Side-chain changes in a minibinder against a Flavobacteriaceae recombinase

The starting design was a 68-residue helical minibinder, modelled with its first helix lying across a Flavobacteriaceae recombinase.

Target: MAKKKTLKYWKNKIDKPFHEFIRRRDADNNTGYCNCVSCGKKVHFTETDAGHFIGRQHLITRYDERNVHAQCRKCNRFEYGRQYEYSIALGQELSQELLQKSKGVLKLTDPEWQEIFDEYKTKLQELKDKQNF

Starting binder: VTERDVRDLEMSLAQYYMLEAFWAYDSAGIKPTPEQIRRIIRAARDRARAIAAELRALGYGDEEDDDQ

A model of the two together, with the target as the first chain:
Amino acid sequence: MAKKKTLKYWKNKIDKPFHEFIRRRDADNNTGYCNCVSCGKKVHFTETDAGHFIGRQHLITRYDERNVHAQCRKCNRFEYGRQYEYSIALGQELSQELLQKSKGVLKLTDPEWQEIFDEYKTKLQELKDKQNF
Amino acid sequence: VTERDVRDLEMSLAQYYMLEAFWAYDSAGIKPTPEQIRRIIRAARDRARAIAAELRALGYGDEEDDDQ
Repeated sequence: MAKKKTLKYWKNKIDKPFHEFIRRRDADNNTGYCNCVSCGKKVHFTETDAGHFIGRQHLITRYDERNVHAQCRKCNRFEYGRQYEYSIALGQELSQELLQKSKGVLKLTDPEWQEIFDEYKTKLQELKDKQNF
Repeated sequence: VTERDVRDLEMSLAQYYMLEAFWAYDSAGIKPTPEQIRRIIRAARDRARAIAAELRALGYGDEEDDDQ
């Protein structure tokens, strides 16, 4: 009989393909360079993190693609995500919408979590197939 | 209400307060300096922490967290 997986298990399984998808989504398909969402620095996607505007502890927005953008490591790791500049990049309406959404609770079954993993595994592969780097 | 619920509320409030201030600057056409940004963030976190402390003093945060 299958044992229920923990939330930690699903986060660890989904984060990797999701984060790579975000970093590649924001990169130029031919060069692999993107612009950091918060400071605008041109950076190769391999030198970025998938920076979350609403913190990752808020499960309901953790995998919301509007909430996550390629961000240089200085901004994400050493400048605490540069929340002011990030909010300006997203704009007031979206920033407020994401904050409101983050107040919600997300509870999923193991099959529902599996569907999210499968979605990003597929989307990541499709994006890799389009990219010339 | 679990301790995790109170902590999540504190973080959400802090972000709400700092965004309110950031948009006030933006609406006024004023670009805050890095020092002003740091002060806004600190003030927002302090305000949220005070609210969370009041909630804990009233007994919120005593319930055991759900399976996570």

Binder M11, Q15 and L19 met the target loop holding F53 and Q57, while M18, F22, W23 and D26 lay along the target's helical stretch from Q83 to Q92. Binder P32 and I37, from a loop and the second helix, leaned on target Y84. All structures and binding outcomes here were computed, not measured.

Step 1. R4M and F22M came together in the first helix. R4 sat near the like-charged target K11, and F22 rested on target Q83 and Y84. The prediction was weaker binding, and the variant could not be placed reliably. Any relief from charge repulsion may have been outweighed by losing the ring, though the changes were not separated.

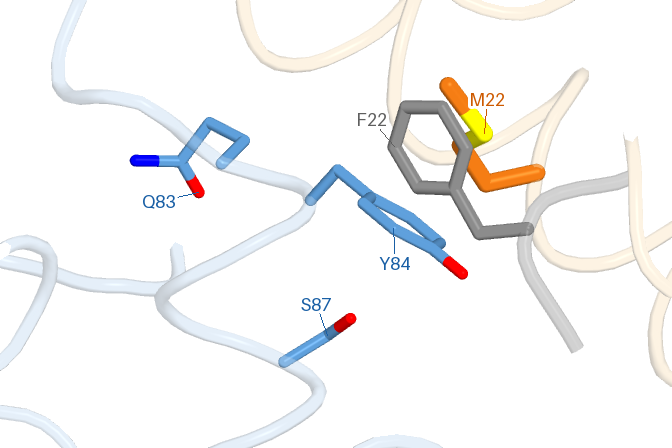
F22M near target Q83, Y84 and S87, with the old side chain gray, the new one orange and target residues blue. Here and below, any dashes link polar atoms that lie close in one sampled model; the text follows the consensus of the predictions, so the two can differ.

Step 2. L19Y replaced a leucine that lay against target F53. I'd call it a predicted loser for binding. No dependable pose emerged, but a larger ring with a polar tip may have suited this hydrophobic spot poorly.

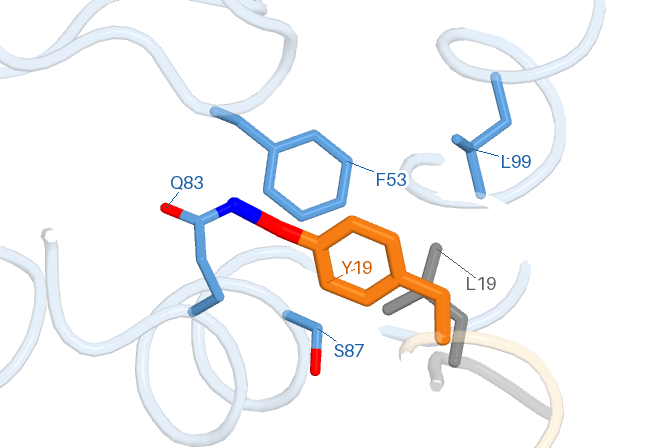
L19Y with target F53, Q83, S87 and L99.

Step 3. F22Y added a hydroxyl to the ring on target Q83 and Y84. Modelled binding was worse than for the best design so far, still the starting one. The placement was uncertain; perhaps the hydroxyl lacked room or a hydrogen-bond partner.

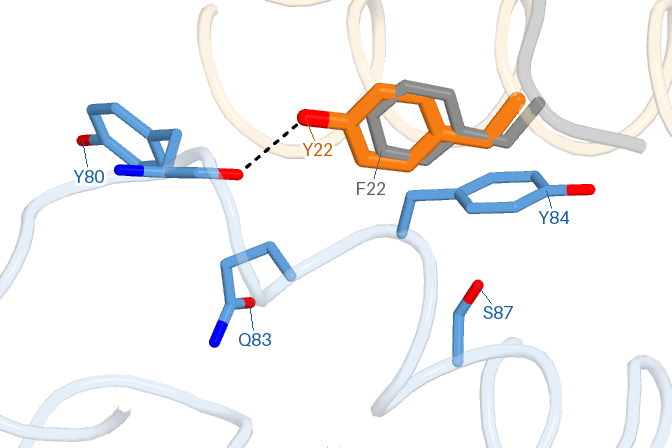
F22Y with target Y80, Q83, Y84 and S87.

Step 4. F22L put an aliphatic side chain in place of that same ring. The computed effect on binding was strongly detrimental, with no trustworthy pose. Leucine is hydrophobic too, so the flat aromatic face against target Y84 probably mattered.

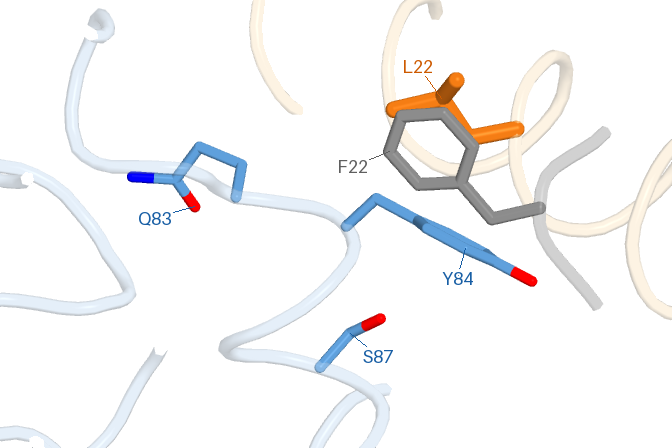
F22L with target Q83, Y84 and S87.

Step 5. F22V tried a short, branched residue at the same contact with target Q83 and Y84. This variant was predicted to bind worse and found no settled position. The site seemed to prefer phenylalanine's particular shape, though nothing explained why valine cost less than leucine.

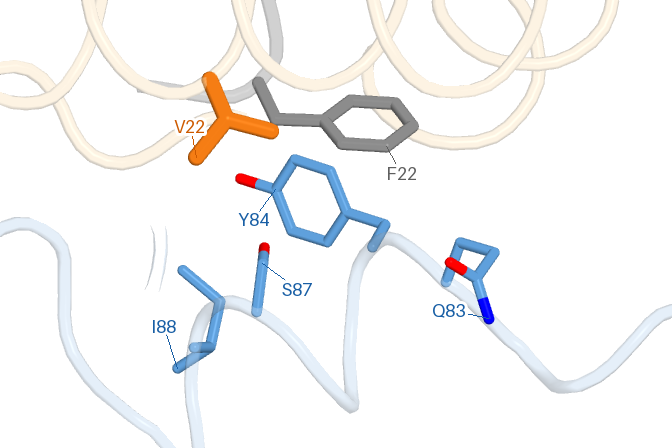
F22V with target Q83, Y84, S87 and I88.

Step 6. D8L removed a first-helix carboxylate that only grazed target Q57 and H58. Computed binding was much weaker, and the pose was unreliable. Such light contact hardly explained the drop, although aspartate may simply have suited those polar neighbours better.

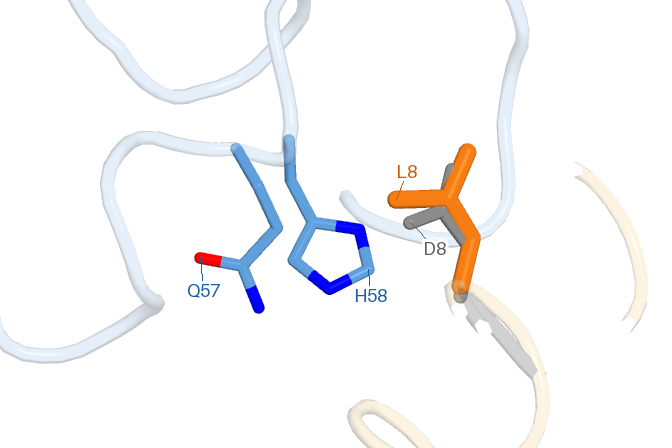
D8L near target Q57 and H58, with the variant laid onto the earlier design's pose.

Step 7. Q15T shortened a residue that hydrogen-bonded to the target's F53 backbone and Q83 and touched its L99. I'd call this a heavy loser for predicted binding. The model could not seat the variant with confidence. Threonine was probably too short to bridge the target's loop and helix as glutamine had.

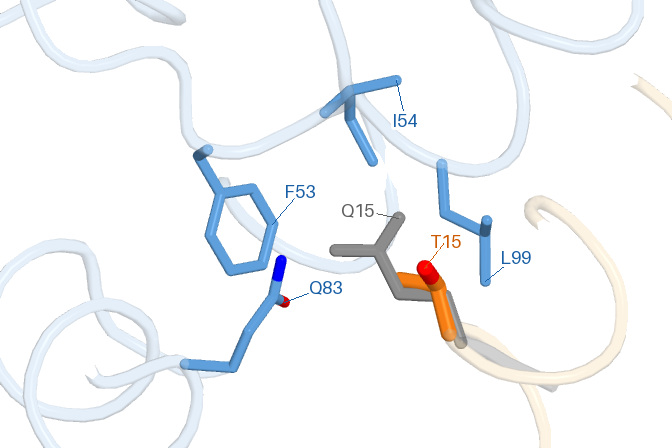
Q15T with target F53, I54, Q83 and L99.

Step 8. W23F was paired with D67E. W23 lay over target S87, I88, G91 and Q92, while D67, in the binder's tail, had no lasting contact. Predicted binding was far better than for the best design so far, and both changes were carried forward. F23 kept those neighbours and added target S95, whereas E67 found no steady partner. The smaller ring may have settled more snugly against the helix, though this step alone could not assign credit.

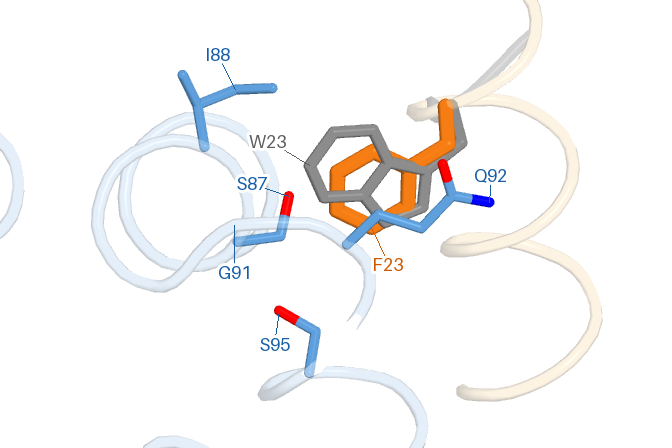
W23F with target S87, I88, G91, Q92 and S95.

Step 9. S12K lengthened a first-helix residue that brushed target H58 and L99. The modelled effect on binding was very unfavorable. The lysine reached target S102 and K103, and binder Q15 lost its hydrogen bond to the target F53 backbone. A long, positive side chain beside another lysine probably pushed the interface out of place.

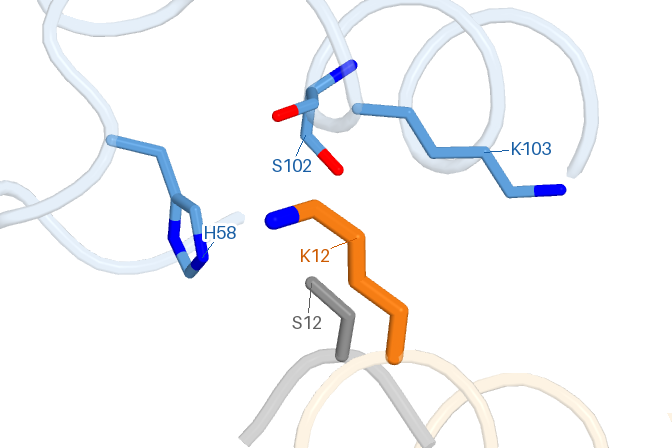
S12K with target H58, S102 and K103.

Step 10. I41T altered a second-helix residue with no persistent target contact. The variant was predicted to bind better and became the best design so far. T41 had no steady contact either, but binder R45, a turn away, gained a hydrogen bond to target Y80. The smaller, more polar residue may have helped indirectly by letting that arginine approach.

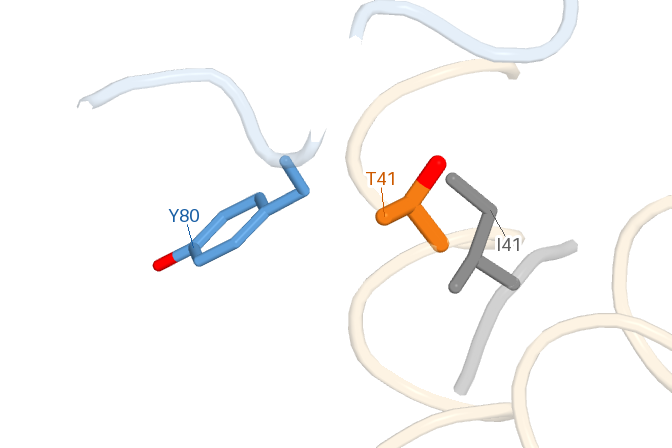
I41T with target Y80.

Step 11. D26T came with Q68D. By now D26 touched and hydrogen-bonded to target Q92, and the terminal Q68 skimmed target K8. Computed binding was essentially unaltered, so neither was kept. T26 still touched Q92 without the hydrogen bond, and D68 grazed target T6. That bond looked dispensable, unless the two changes offset each other.

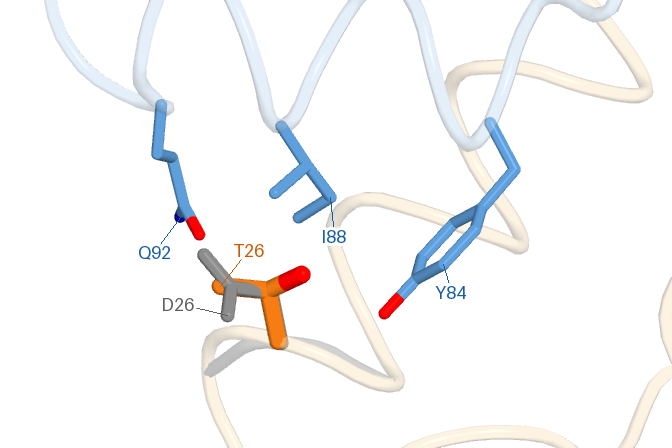
D26T with target Y84, I88 and Q92.

Step 12. M11R put a charge where methionine had rested on target Q57. I'd call it neutral for predicted binding, and M11 stayed. Arginine made only glancing contact with Q57, suggesting that close packing there was not essential.

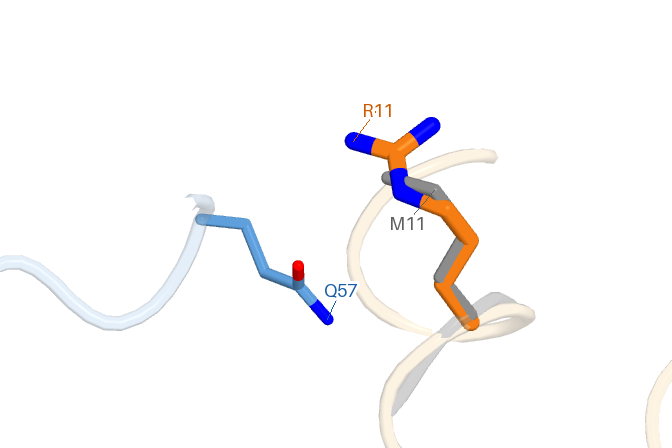
M11R with target Q57.

Step 13. M11I and E67L changed the methionine on target Q57 and the tail glutamate that now brushed target K8. Expected binding was far worse than for the best design so far. I11 only skimmed Q57, and L67 had no steady contact. Arginine had loosened the Q57 contact without cost, so isoleucine's branching or the tail's lost charge seemed likelier causes.

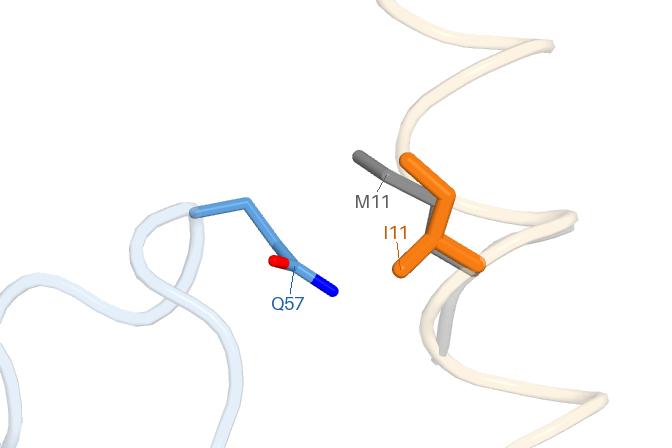
M11I with target Q57.

Step 14. M18F placed a ring where a first-helix methionine met target Q83. The predicted effect on binding was severely detrimental. F18 touched target Q83 and Y84, but the binder shifted. Its E10 and M11 met target Y80, while its D8 and M11 left target Q57 and its S12 lost a hydrogen bond to target H58. The rigid ring probably levered the helix away from that loop.

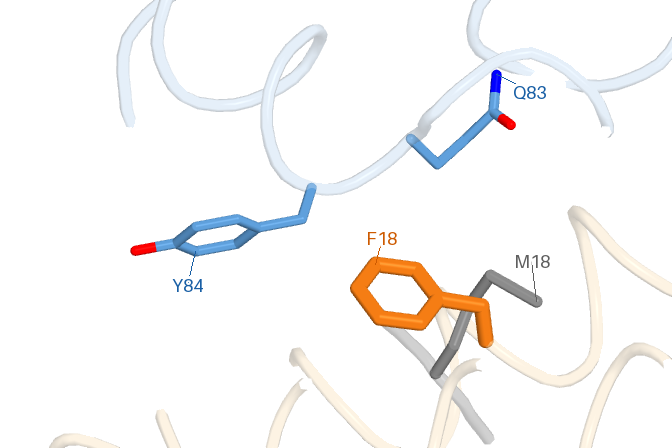
M18F with target Q83 and Y84.

Step 15. F22I and F23N replaced neighbouring rings. F22 sat on target Q83 and Y84; F23 by now covered target Q92, S95, Q96 and L99, with its backbone hydrogen-bonded to Q92. The variant was modelled to bind far worse and had no credible pose. Much hydrophobic surface was probably lost, though neither change could be blamed alone.

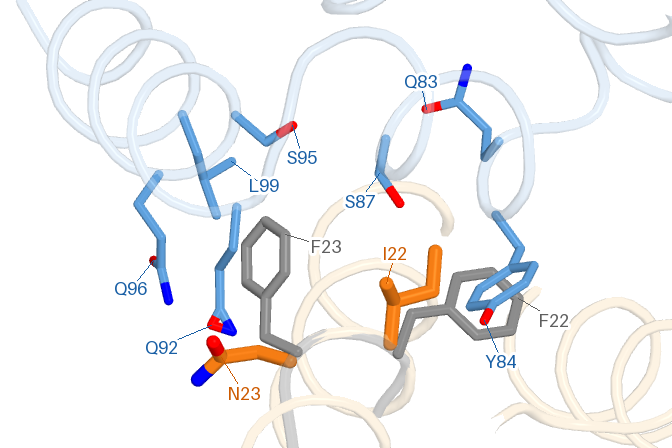
F22I and F23N with target Q83, Y84, S87, Q92, S95, Q96 and L99, the variant laid onto the earlier design's pose.

Step 16. I37F and R42I both fell in the second helix, where I37 touched target Y84 and R42 had no regular partner on the target. The calculation gave much weaker binding and an uncertain placement. The ring may have crowded Y84, or losing the arginine may have unsettled the binder itself.

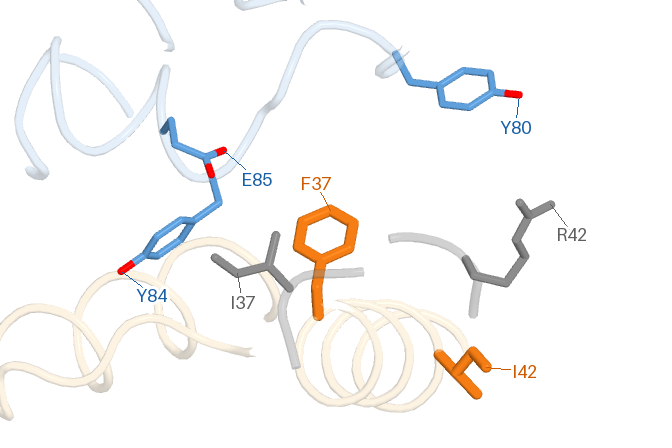
I37F and R42I with target Y80, Y84 and E85.

Step 17. E67D restored the original tail residue, replacing a glutamate that lightly touched target K8. I'd call this neutral for computed binding, and E67 remained. D67 brushed target T6, L7 and K8. With either acid serving equally well, W23F was the likely source of the gain in step 8.

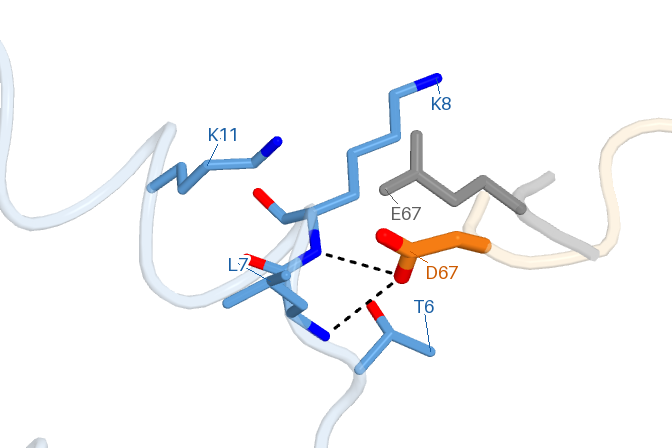
E67D with target T6, L7, K8 and K11.

Step 18. D26W put a large ring in place of the aspartate hydrogen-bonded to target Q92. Predicted binding fell far below that of the best design so far. W26 spread over target S87, Q92, S95 and Q96, and the binder moved. It gained packing on target Y80 and Q83, but its D8, M11 and S12 lost their hold on target Q57. Since threonine had been tolerated, bulk was the likely problem.

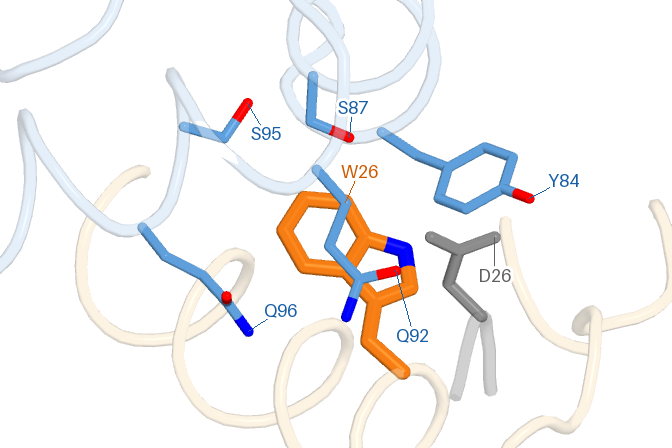
D26W with target Y84, S87, Q92, S95 and Q96.

Step 19. S27A and T41L removed hydroxyls from both helices. S27 hydrogen-bonded to target Q92, and T41 had no steady contact. The computed effect on binding was strongly unfavorable. Neither new residue held onto the target, and the binder slid, gaining contacts with target S87, S95 and L99 while its D8 and S12 let go of the Q57–H58 loop. Either the lost hydrogen bond or renewed bulk at position 41 could have been responsible.

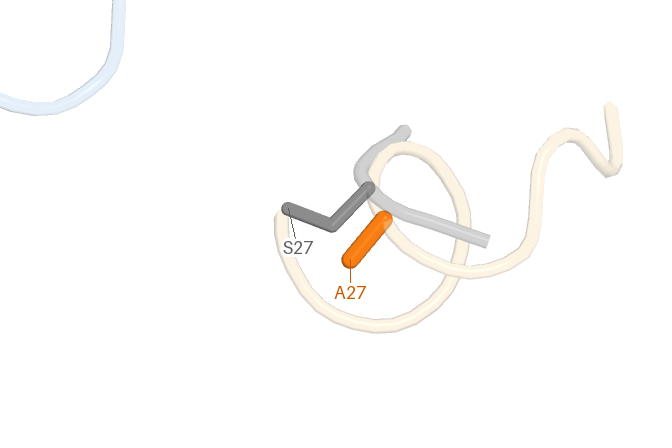
S27A, with the old binder laid onto the new pose and no target residue close enough to be drawn.

The best design overall came from step 10 and carried W23F, I41T and D67E. It had a confidently modelled interface and was predicted to bind far better than the start.

Final binder: VTERDVRDLEMSLAQYYMLEAFFAYDSAGIKPTPEQIRRITRAARDRARAIAAELRALGYGDEEDDEQ

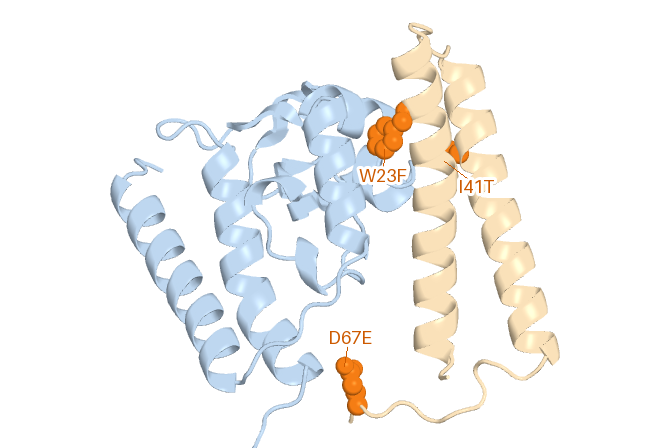
The final complex, with the target pale blue, the binder pale orange and the side chains that differ from the start as orange spheres.

For this target, the predictions favored a helix held against both the F53–H58 loop and the Q83–L99 stretch. At the loop, they favored glutamine at binder position 15, bridging the target's backbone and Q83, a small polar residue at 12, aspartate at 8 and leucine at 19 against target F53. Along the helical stretch, they favored flexible methionine at binder position 18, phenylalanine at 22 on target Y84, and phenylalanine rather than tryptophan at 23. Modest polar residues at 26 and 27 suited target Q92, and threonine at 41 accompanied binder R45's bond to target Y80. Position 11 tolerated arginine, and 67 took either acid.

The changes to avoid were replacing binder F22, shortening Q15, making D8 hydrophobic, and adding bulk at 12, 18, 19 or 26. Larger side chains often found new contacts, but predicted binding fell sharply whenever those came at the expense of hydrogen bonds to the target loop.